# Mutations in a minibinder against a Rhizobium DUF4242 protein

The target was a DUF4242 domain-containing protein from Rhizobium.

Target sequence: MPQYMVERHLPGITPEQLSAAASRAKNVTAEMTSQGKPVRYLRSTFVPSEERSFCLFDASSEQDVKEANERAEIPLLRITEVKHISADDVV

Starting binder sequence: QIMIISKAQQELYKKAEEDPEGFLEALVEEGLITREKVEKAKREFGDDETAAIMLAMVVADRMSQ

The predicted pose of the binder on its target:
């Protein structure tokens, strides 16, 4: 399945809000998958100094990633299809 | 599954966003990745900022080990 990176600007987000958003993403993607729209929430990195997050998903289409984020009510700036970069690509 | 990263790791992402080409060049000059692999990432992602962010993520993961 293709992998997607979702970039977000999250000004003022608290740790509690960030945890709640991650839980919503996990629940929404699991529900969408059970309904025949394969979407998996893989991981997030939150960069406090920039108030930005970079989240990775597997999905059959970009539209399914967009739907997951809308249903989870999490802001997004952009979605980019990405290739997996392994640790072997960096020394 | 949310990684809140160290101050050193945050600087990687800041550099990657502010100066993608400079960040990628610095990785090559430091011997952390080959120029061939950087050029491959740029082609596969279609822009330097995305390539820089994804490589920053890999480097940050290595720093956590």
């Amino acid at each position: 399945m293709p992998q997607y990176m979702v970039e977000r600007h999250l000004p003022g987000i608290t740790p509690e809000q960030l945890s709640a958003a991650a839980s919503r993403a996990k629940n929404v993607t699991a529900e969408m998958t059970s309904q025949g729209k394969p979407v998996r929430y893989l991981r997030s990195t939150f960069v406090p100094s920039e108030e930005r997050s970079f989240c990775l998903f597997d999905a059959s289409s970009e539209q399914d990633v967009k739907e997951a984020n809308e249903r989870a009510e999490i802001p997004l700036l952009r979605i980019t299809e990405v290739k997996h970069i392994s640790a072997d690509d960096v020394v | 599954q949310i990684m809140i990263i160290s101050k050193a790791q945050q600087e990687l992402y800041k550099k990657a966003e502010e100066d993608p080409e400079g960040f990628l060049e610095a990785l090559v000059e430091e011997g952390l990745i080959t120029r061939e692999k950087v050029e491959k990432a740029k082609r596969e992602f279609g822009d330097d900022e995305t390539a820089a962010i994804m490589l920053a993520m890999v480097v940050a993961d290595r720093m956590s080990q």

All structures and outcomes were computed rather than measured, each effect coming from a comparison of predicted interfaces.

## 1. F45Y

The first mutant added a hydroxyl to the binder's loop residue Phe45, whose contacts were unknown because the starting design could not be placed reliably on the target. The predicted hold was about the same. The placement remained uncertain, and the starting design was kept.

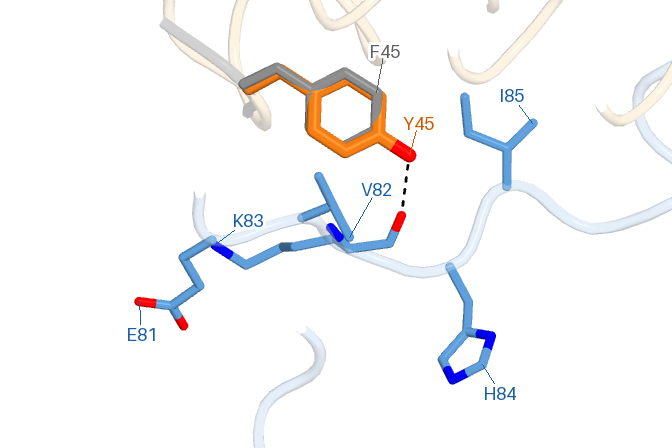
F45Y near target Glu81 to Ile85, with the old side chain gray, the new one orange and target residues blue. These views use one predicted model apiece and draw its polar contacts as dashes; the text counts only contacts that most of the models share.

## 2. K37E

This mutation reversed the charge of Lys37 in the binder's third helix, which likewise had no assignable partner. The computed effect was unfavorable, and lysine stayed. No dependable binding geometry emerged to explain the loss.

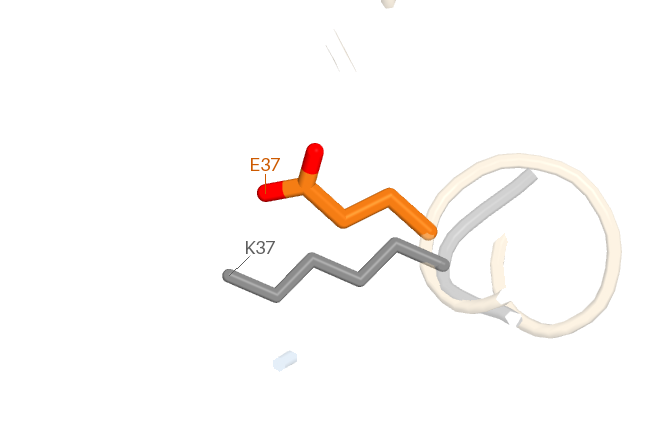
K37E, with the old binder laid onto the new pose and no target residue close enough to draw.

## 3. Q10F

Gln10 in the binder's first helix, its contacts also undefined, became phenylalanine. Introducing the ring lowered the predicted affinity, so it was dropped. Losing a hydrogen-bonding side chain may have mattered, but the modelled complex was too uncertain to show this.

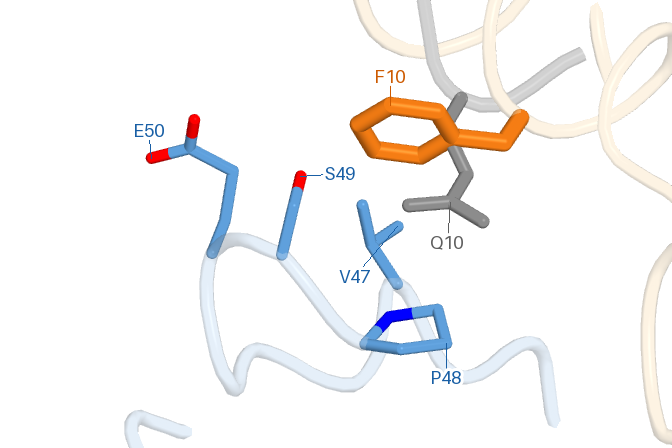
Q10F near target Val47, Pro48, Ser49 and Glu50.

## 4. I5Y+K37N+R62M

Three binder residues without established contacts changed together: Ile5 in a loop, Lys37 in the third helix and Arg62 in the fourth. The modelled hold was looser, and none of the mutations was kept. The mutant had no settled position, and the loss could not be assigned to any one change.

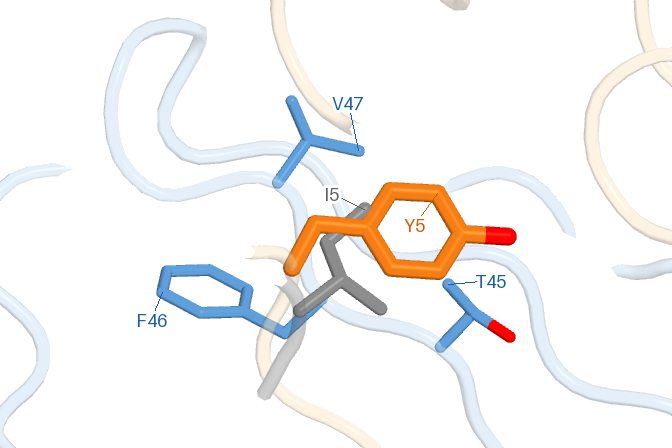
I5Y near target Thr45, Phe46 and Val47.

## 5. R62K

Binder Arg62, still without a known partner, became lysine, preserving the positive charge in the fourth helix. The prediction was favorable, and this mutant became the best design so far.

The binder now took up a defined position. Its Lys62 hydrogen-bonded to the backbone of target Ala87 and Val90 and lay against Val90. The compact ammonium group may have fitted among these backbone carbonyls better than arginine's broad guanidinium.

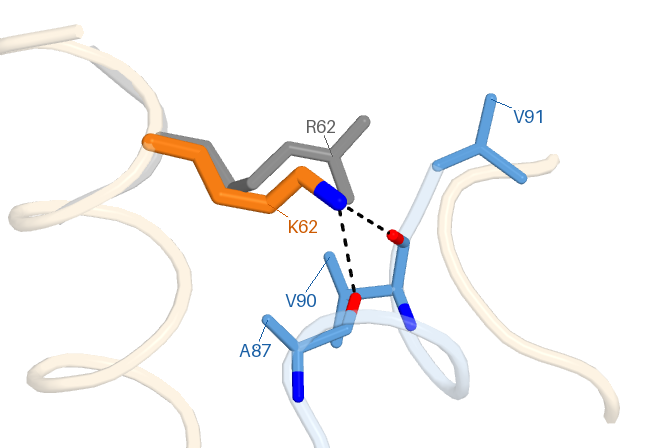
R62K near target Ala87, Val90 and Val91.

## 6. F45M

In the best design so far, binder Phe45 rested against target Val82, Lys83 and Ile85. Introducing methionine raised the predicted affinity greatly, and the mutation was carried forward.

Met45 touched the same residues, but contacts shifted elsewhere. Binder Ile2 met target Ser44, binder Ile4 met target Leu18, and binder Ile5 gained a backbone hydrogen bond with target Phe46, while binder Asp47 lost its salt bridge to target Arg78. A flexible chain in place of a rigid ring probably let the whole binder seat better.

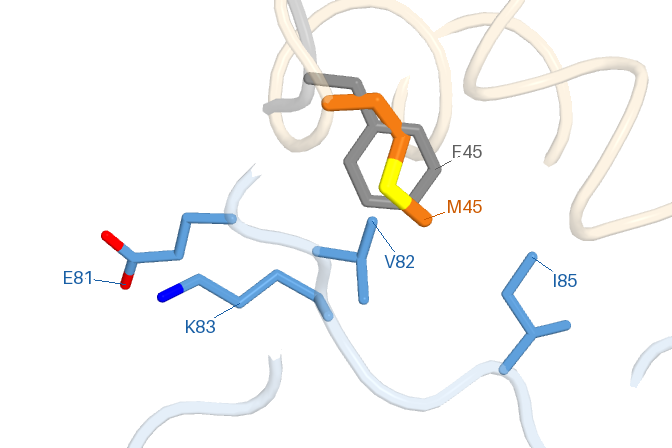
F45M near target Glu81, Val82, Lys83 and Ile85.

## 7. M45W

Binder Met45, lying on target Val82, Lys83 and Ile85, was enlarged to tryptophan. The predicted hold was far looser, and methionine stayed. The binder could no longer be placed reliably. Together with the phenylalanine and tyrosine results, this suggested that the target loop accommodated aromatic rings poorly here.

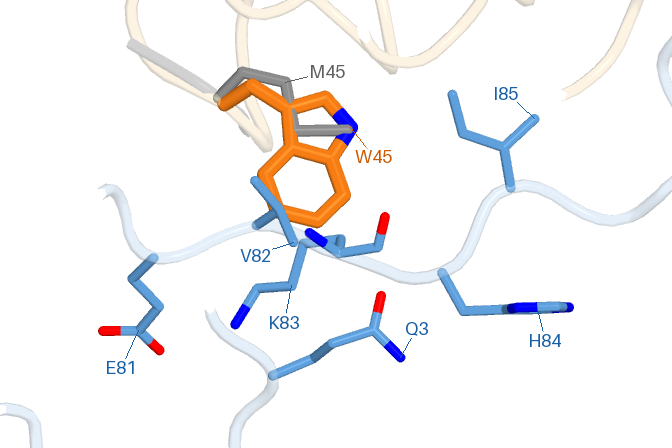
M45W laid onto the earlier design's pose, near target Gln3 and Glu81 to Ile85.

## 8. L55K

Leu55 in the binder's fourth helix, which touched target Ile85, became lysine. The computed effect was strongly unfavorable, and the mutation was discarded. No trustworthy arrangement remained, plausibly because a charge is costly to bury against a hydrocarbon side chain.

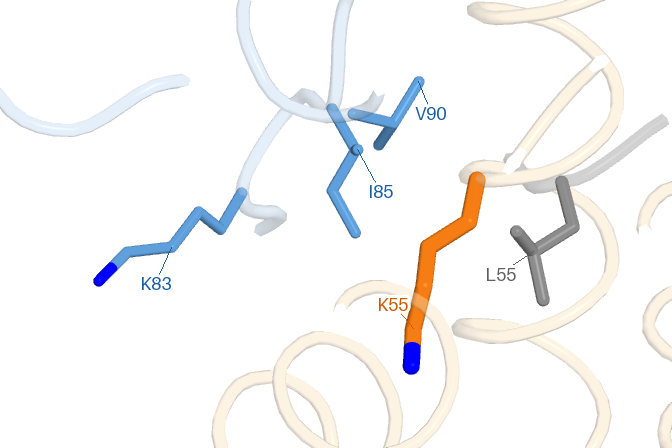
L55K near target Lys83, Ile85 and Val90.

## 9. I5F+I33L+D61H

Before these mutations, binder Ile5 touched target Thr45 and Val47 and shared a backbone hydrogen bond with Phe46. The binder's loop residue Ile33 grazed target Asp89, and its fourth-helix Asp61 formed a salt bridge with target Arg43.

Introducing all three sharply lowered the predicted affinity, and none was retained. The complex became ill-defined. Crowding at position 5 or loss of the salt bridge could have been responsible, but their effects were not separated.

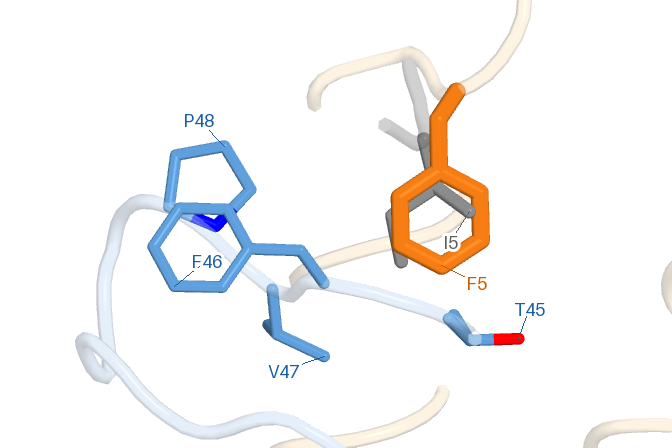
I5F laid onto the earlier design's pose, near target Thr45 to Pro48.

## 10. I2E+I4V+M54F

This mutant altered the binder's strand and fourth helix. In the strand, Ile2 had contacted target Leu18, Ala22 and Ser44, and binder Ile4 had contacted target Leu18, Phe46 and Pro48. In the helix, Met54 had lain against target Leu56 and Val82.

The modelled hold was much looser, and the set was dropped. The binder lost its defined position. A charge on a largely nonpolar patch, a shortened side chain and a bulky ring may each have contributed.

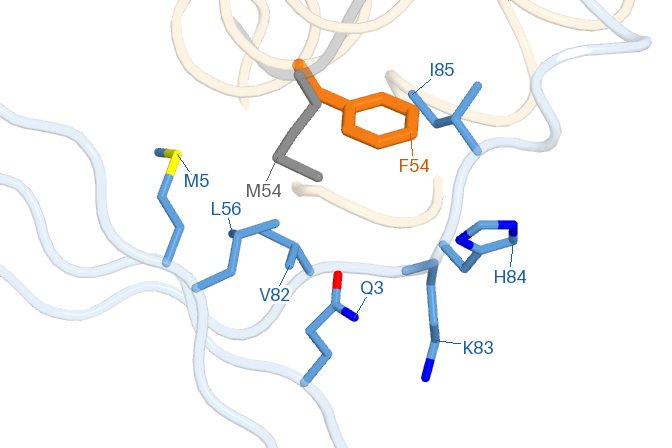
M54F laid onto the earlier design's pose, near target residues including Leu56, Val82 and Ile85.

## 11. L55P

Binder Leu55, the helical neighbor of target Ile85, became proline. The prediction was strongly unfavorable, so leucine remained. No reliable contacts could be read. Like lysine, proline removed leucine's branched nonpolar surface, and its lack of a backbone NH probably disturbed the helix too.

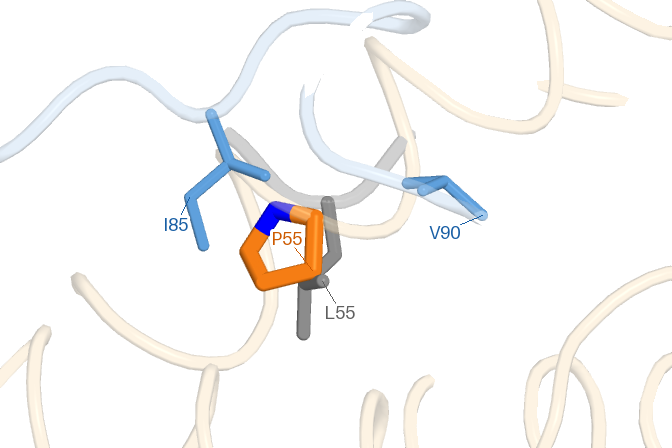
L55P near target Ile85 and Val90.

## 12. M3F+Q10I+K14N

Of the three residues replaced, Met3 in the binder's strand had made backbone hydrogen bonds with target Ser44 and Phe46. In the first helix, binder Gln10 had touched target Val47 and Pro48 and hydrogen-bonded to Ser49, while binder Lys14 had brushed target Glu50. Introducing the mutations lowered the predicted affinity greatly, and they were set aside.

Binder Phe3 kept the backbone bonds and reached target Arg43, and binder Asn14 made only glancing contacts. Binder Ile10 kept its packing but lost both the side-chain and backbone bonds to target Ser49. Elsewhere, binder Glu17 gained contact with target Phe54, but the binder's N-terminal residues lost contacts with target Tyr41, Ser44 and Leu18. These losses plausibly outweighed the gains, although no mutation was isolated.

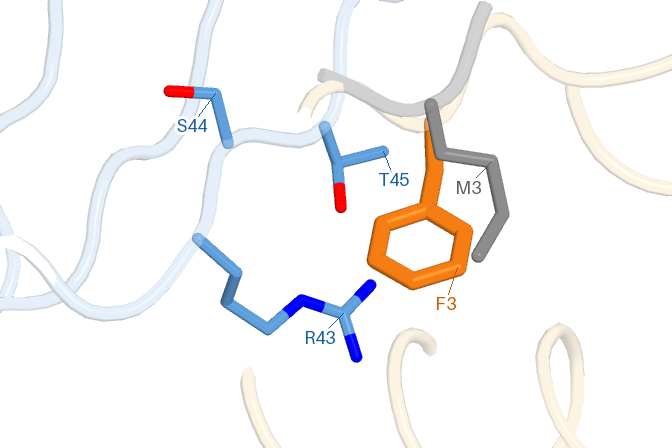
M3F near target Arg43, Ser44 and Thr45.

## 13. M3E

Binder Met3, paired through its backbone with target Ser44 and Phe46, became glutamate. The predicted hold was neither clearly tighter nor looser, and methionine was kept.

Glu3 preserved the pairing and added a salt bridge to target Arg43, while binder Lys62 traded packing against target Ala87 for Val91. The new ion pair may only have repaid the cost of drawing its charges out of water.

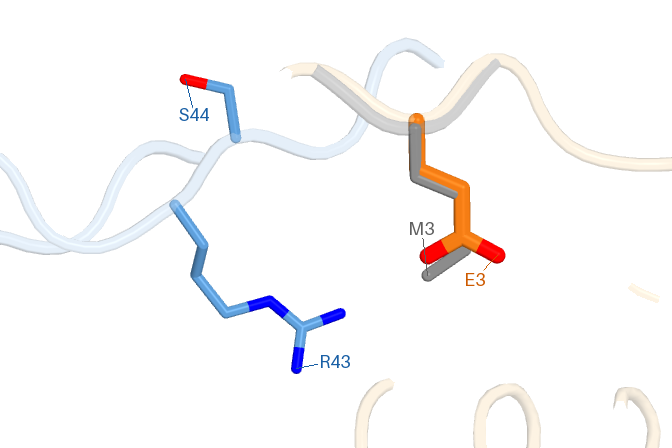
M3E near target Arg43 and Ser44.

## 14. E17R

Glu17 in the binder's first helix formed a salt bridge with target Arg52 but lay close to the target's acidic Glu7 and Glu50. Replacing it with arginine was computed to be favorable, giving a new best design so far.

Arg17 formed salt bridges with both glutamates and lay against target Arg52 and Phe54. Matching the mostly acidic patch apparently outweighed the like-charge approaches of Arg17 to target Arg52 and of binder Glu18 to target Glu50. The gain also came despite binder Ile4 leaving target Leu18 and binder Ile5 losing its backbone bond.

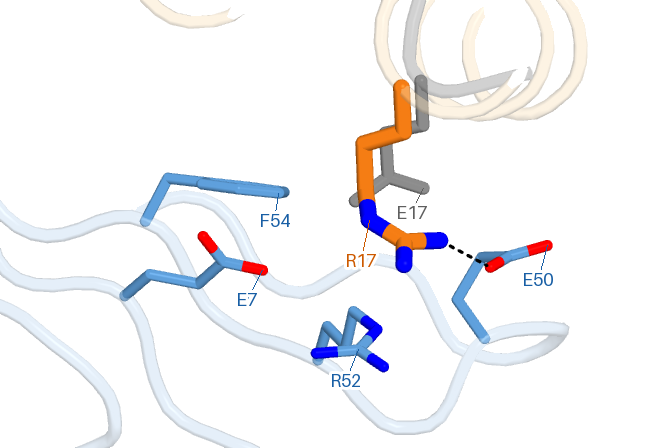
E17R near target Glu7, Glu50, Arg52 and Phe54.

## 15. Y13F+G46P+E49Q

Before this triple mutation, Tyr13 in the binder's first helix covered target Thr45, Val47 and Phe54, and the binder's loop residue Gly46 had no lasting contact. Its fourth-helix Glu49 formed a salt bridge with target Arg78 but sat near target Glu7. Introducing the set raised the predicted affinity, and all three were carried forward.

Binder Phe13 kept the same partners, binder Pro46 reached target Thr80, and binder Gln49 hydrogen-bonded to target Arg78. Binder Ile5 regained its backbone bond with target Phe46, though binder Met57 left target Arg43. Reduced repulsion, a stiffer loop and a less polar ring were all plausible contributors, but none was tested alone.

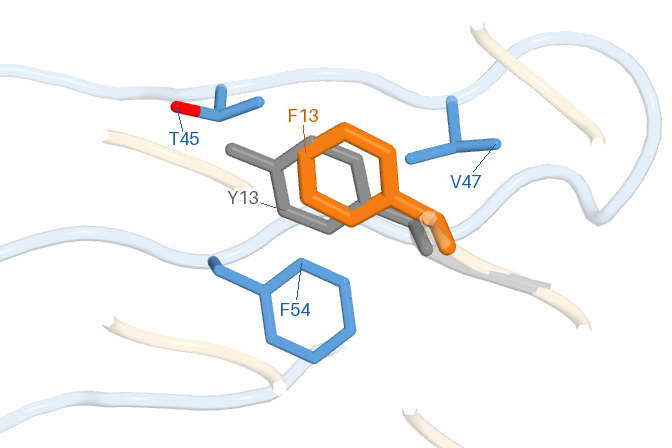
Y13F near target Thr45, Val47 and Phe54.

## 16. M54Y

Met54 in the binder's fourth helix, seated against target Leu56 and Val82, became tyrosine. The predicted hold was looser, and methionine stayed.

Tyr54 kept those contacts, reached target His84 and Ile85, and hydrogen-bonded to the latter's backbone. However, binder Val58 lost its packing against target Ile85, as did binder Lys62 against target Val90. The ring probably gained its contacts by displacing the rest of the helix.

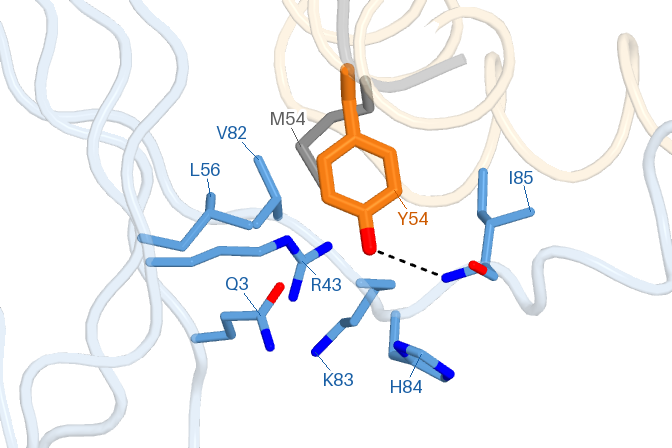
M54Y near target residues including Leu56, Val82, His84 and Ile85.

## 17. Q10S

Binder Gln10, which lay along target Val47, Pro48 and Ser49 and hydrogen-bonded to that serine's side chain and backbone, was shortened to serine. Essentially no effect was predicted, and glutamine was retained.

Ser10 kept only the side-chain bond to target Ser49, while binder Lys14 gained a bond to the backbone of target Glu50. These polar contacts may have been enough to compensate.

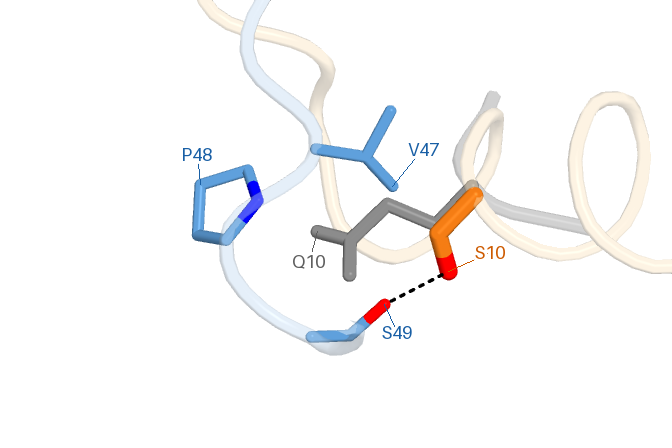
Q10S near target Val47, Pro48 and Ser49.

## The final design and what the predictions favored

The best design overall carried Y13F+E17R+F45M+G46P+E49Q+R62K. It had a confidently modelled interface and was predicted to bind far better than the start.

Final sequence: QIMIISKAQQELFKKAREDPEGFLEALVEEGLITREKVEKAKREMPDDQTAAIMLAMVVADKMSQ

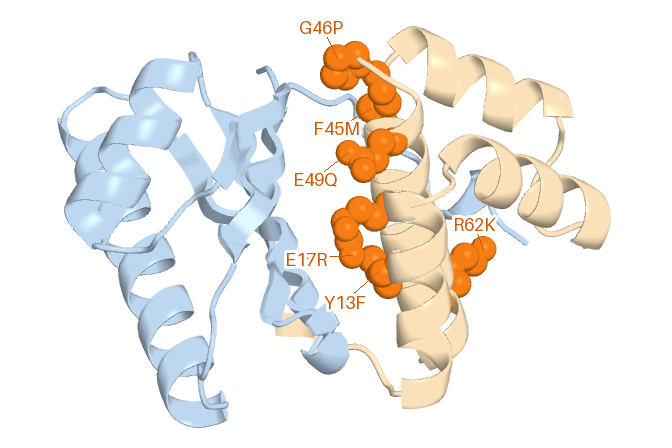
The final complex, with the target pale blue, the binder pale orange and side chains that differ from the start as orange spheres.

The predictions favored a binder strand paired with target Ser44 to Phe46, with isoleucines at binder positions 2, 4 and 5 covering nearby nonpolar surface. Position 3 bonded through its backbone and accepted methionine or glutamate. In the first helix, the favored residues were a hydrogen-bonding side chain at 10 for target Ser49, phenylalanine at 13 over target Thr45, Val47 and Phe54, and arginine at 17 beside target Glu50.

Along target Val82 to Val90, the models preferred flexible methionines at binder positions 45 and 54, leucine at 55, and lysine at 62 to reach the target backbone. Binder Pro46 and Gln49, like Phe13, were supported only as part of a set. Binder Lys37 formed a salt bridge with target Asp89 in the final model, which may explain why glutamate there fared poorly.

The predictions argued against aromatic rings at binder positions 45 and 54, lysine or proline at 55, acids at 17 and 37, and probably nonpolar residues at 10. Extra contacts at one side chain did not ensure a predicted gain, since the fit of the whole interface could change with them.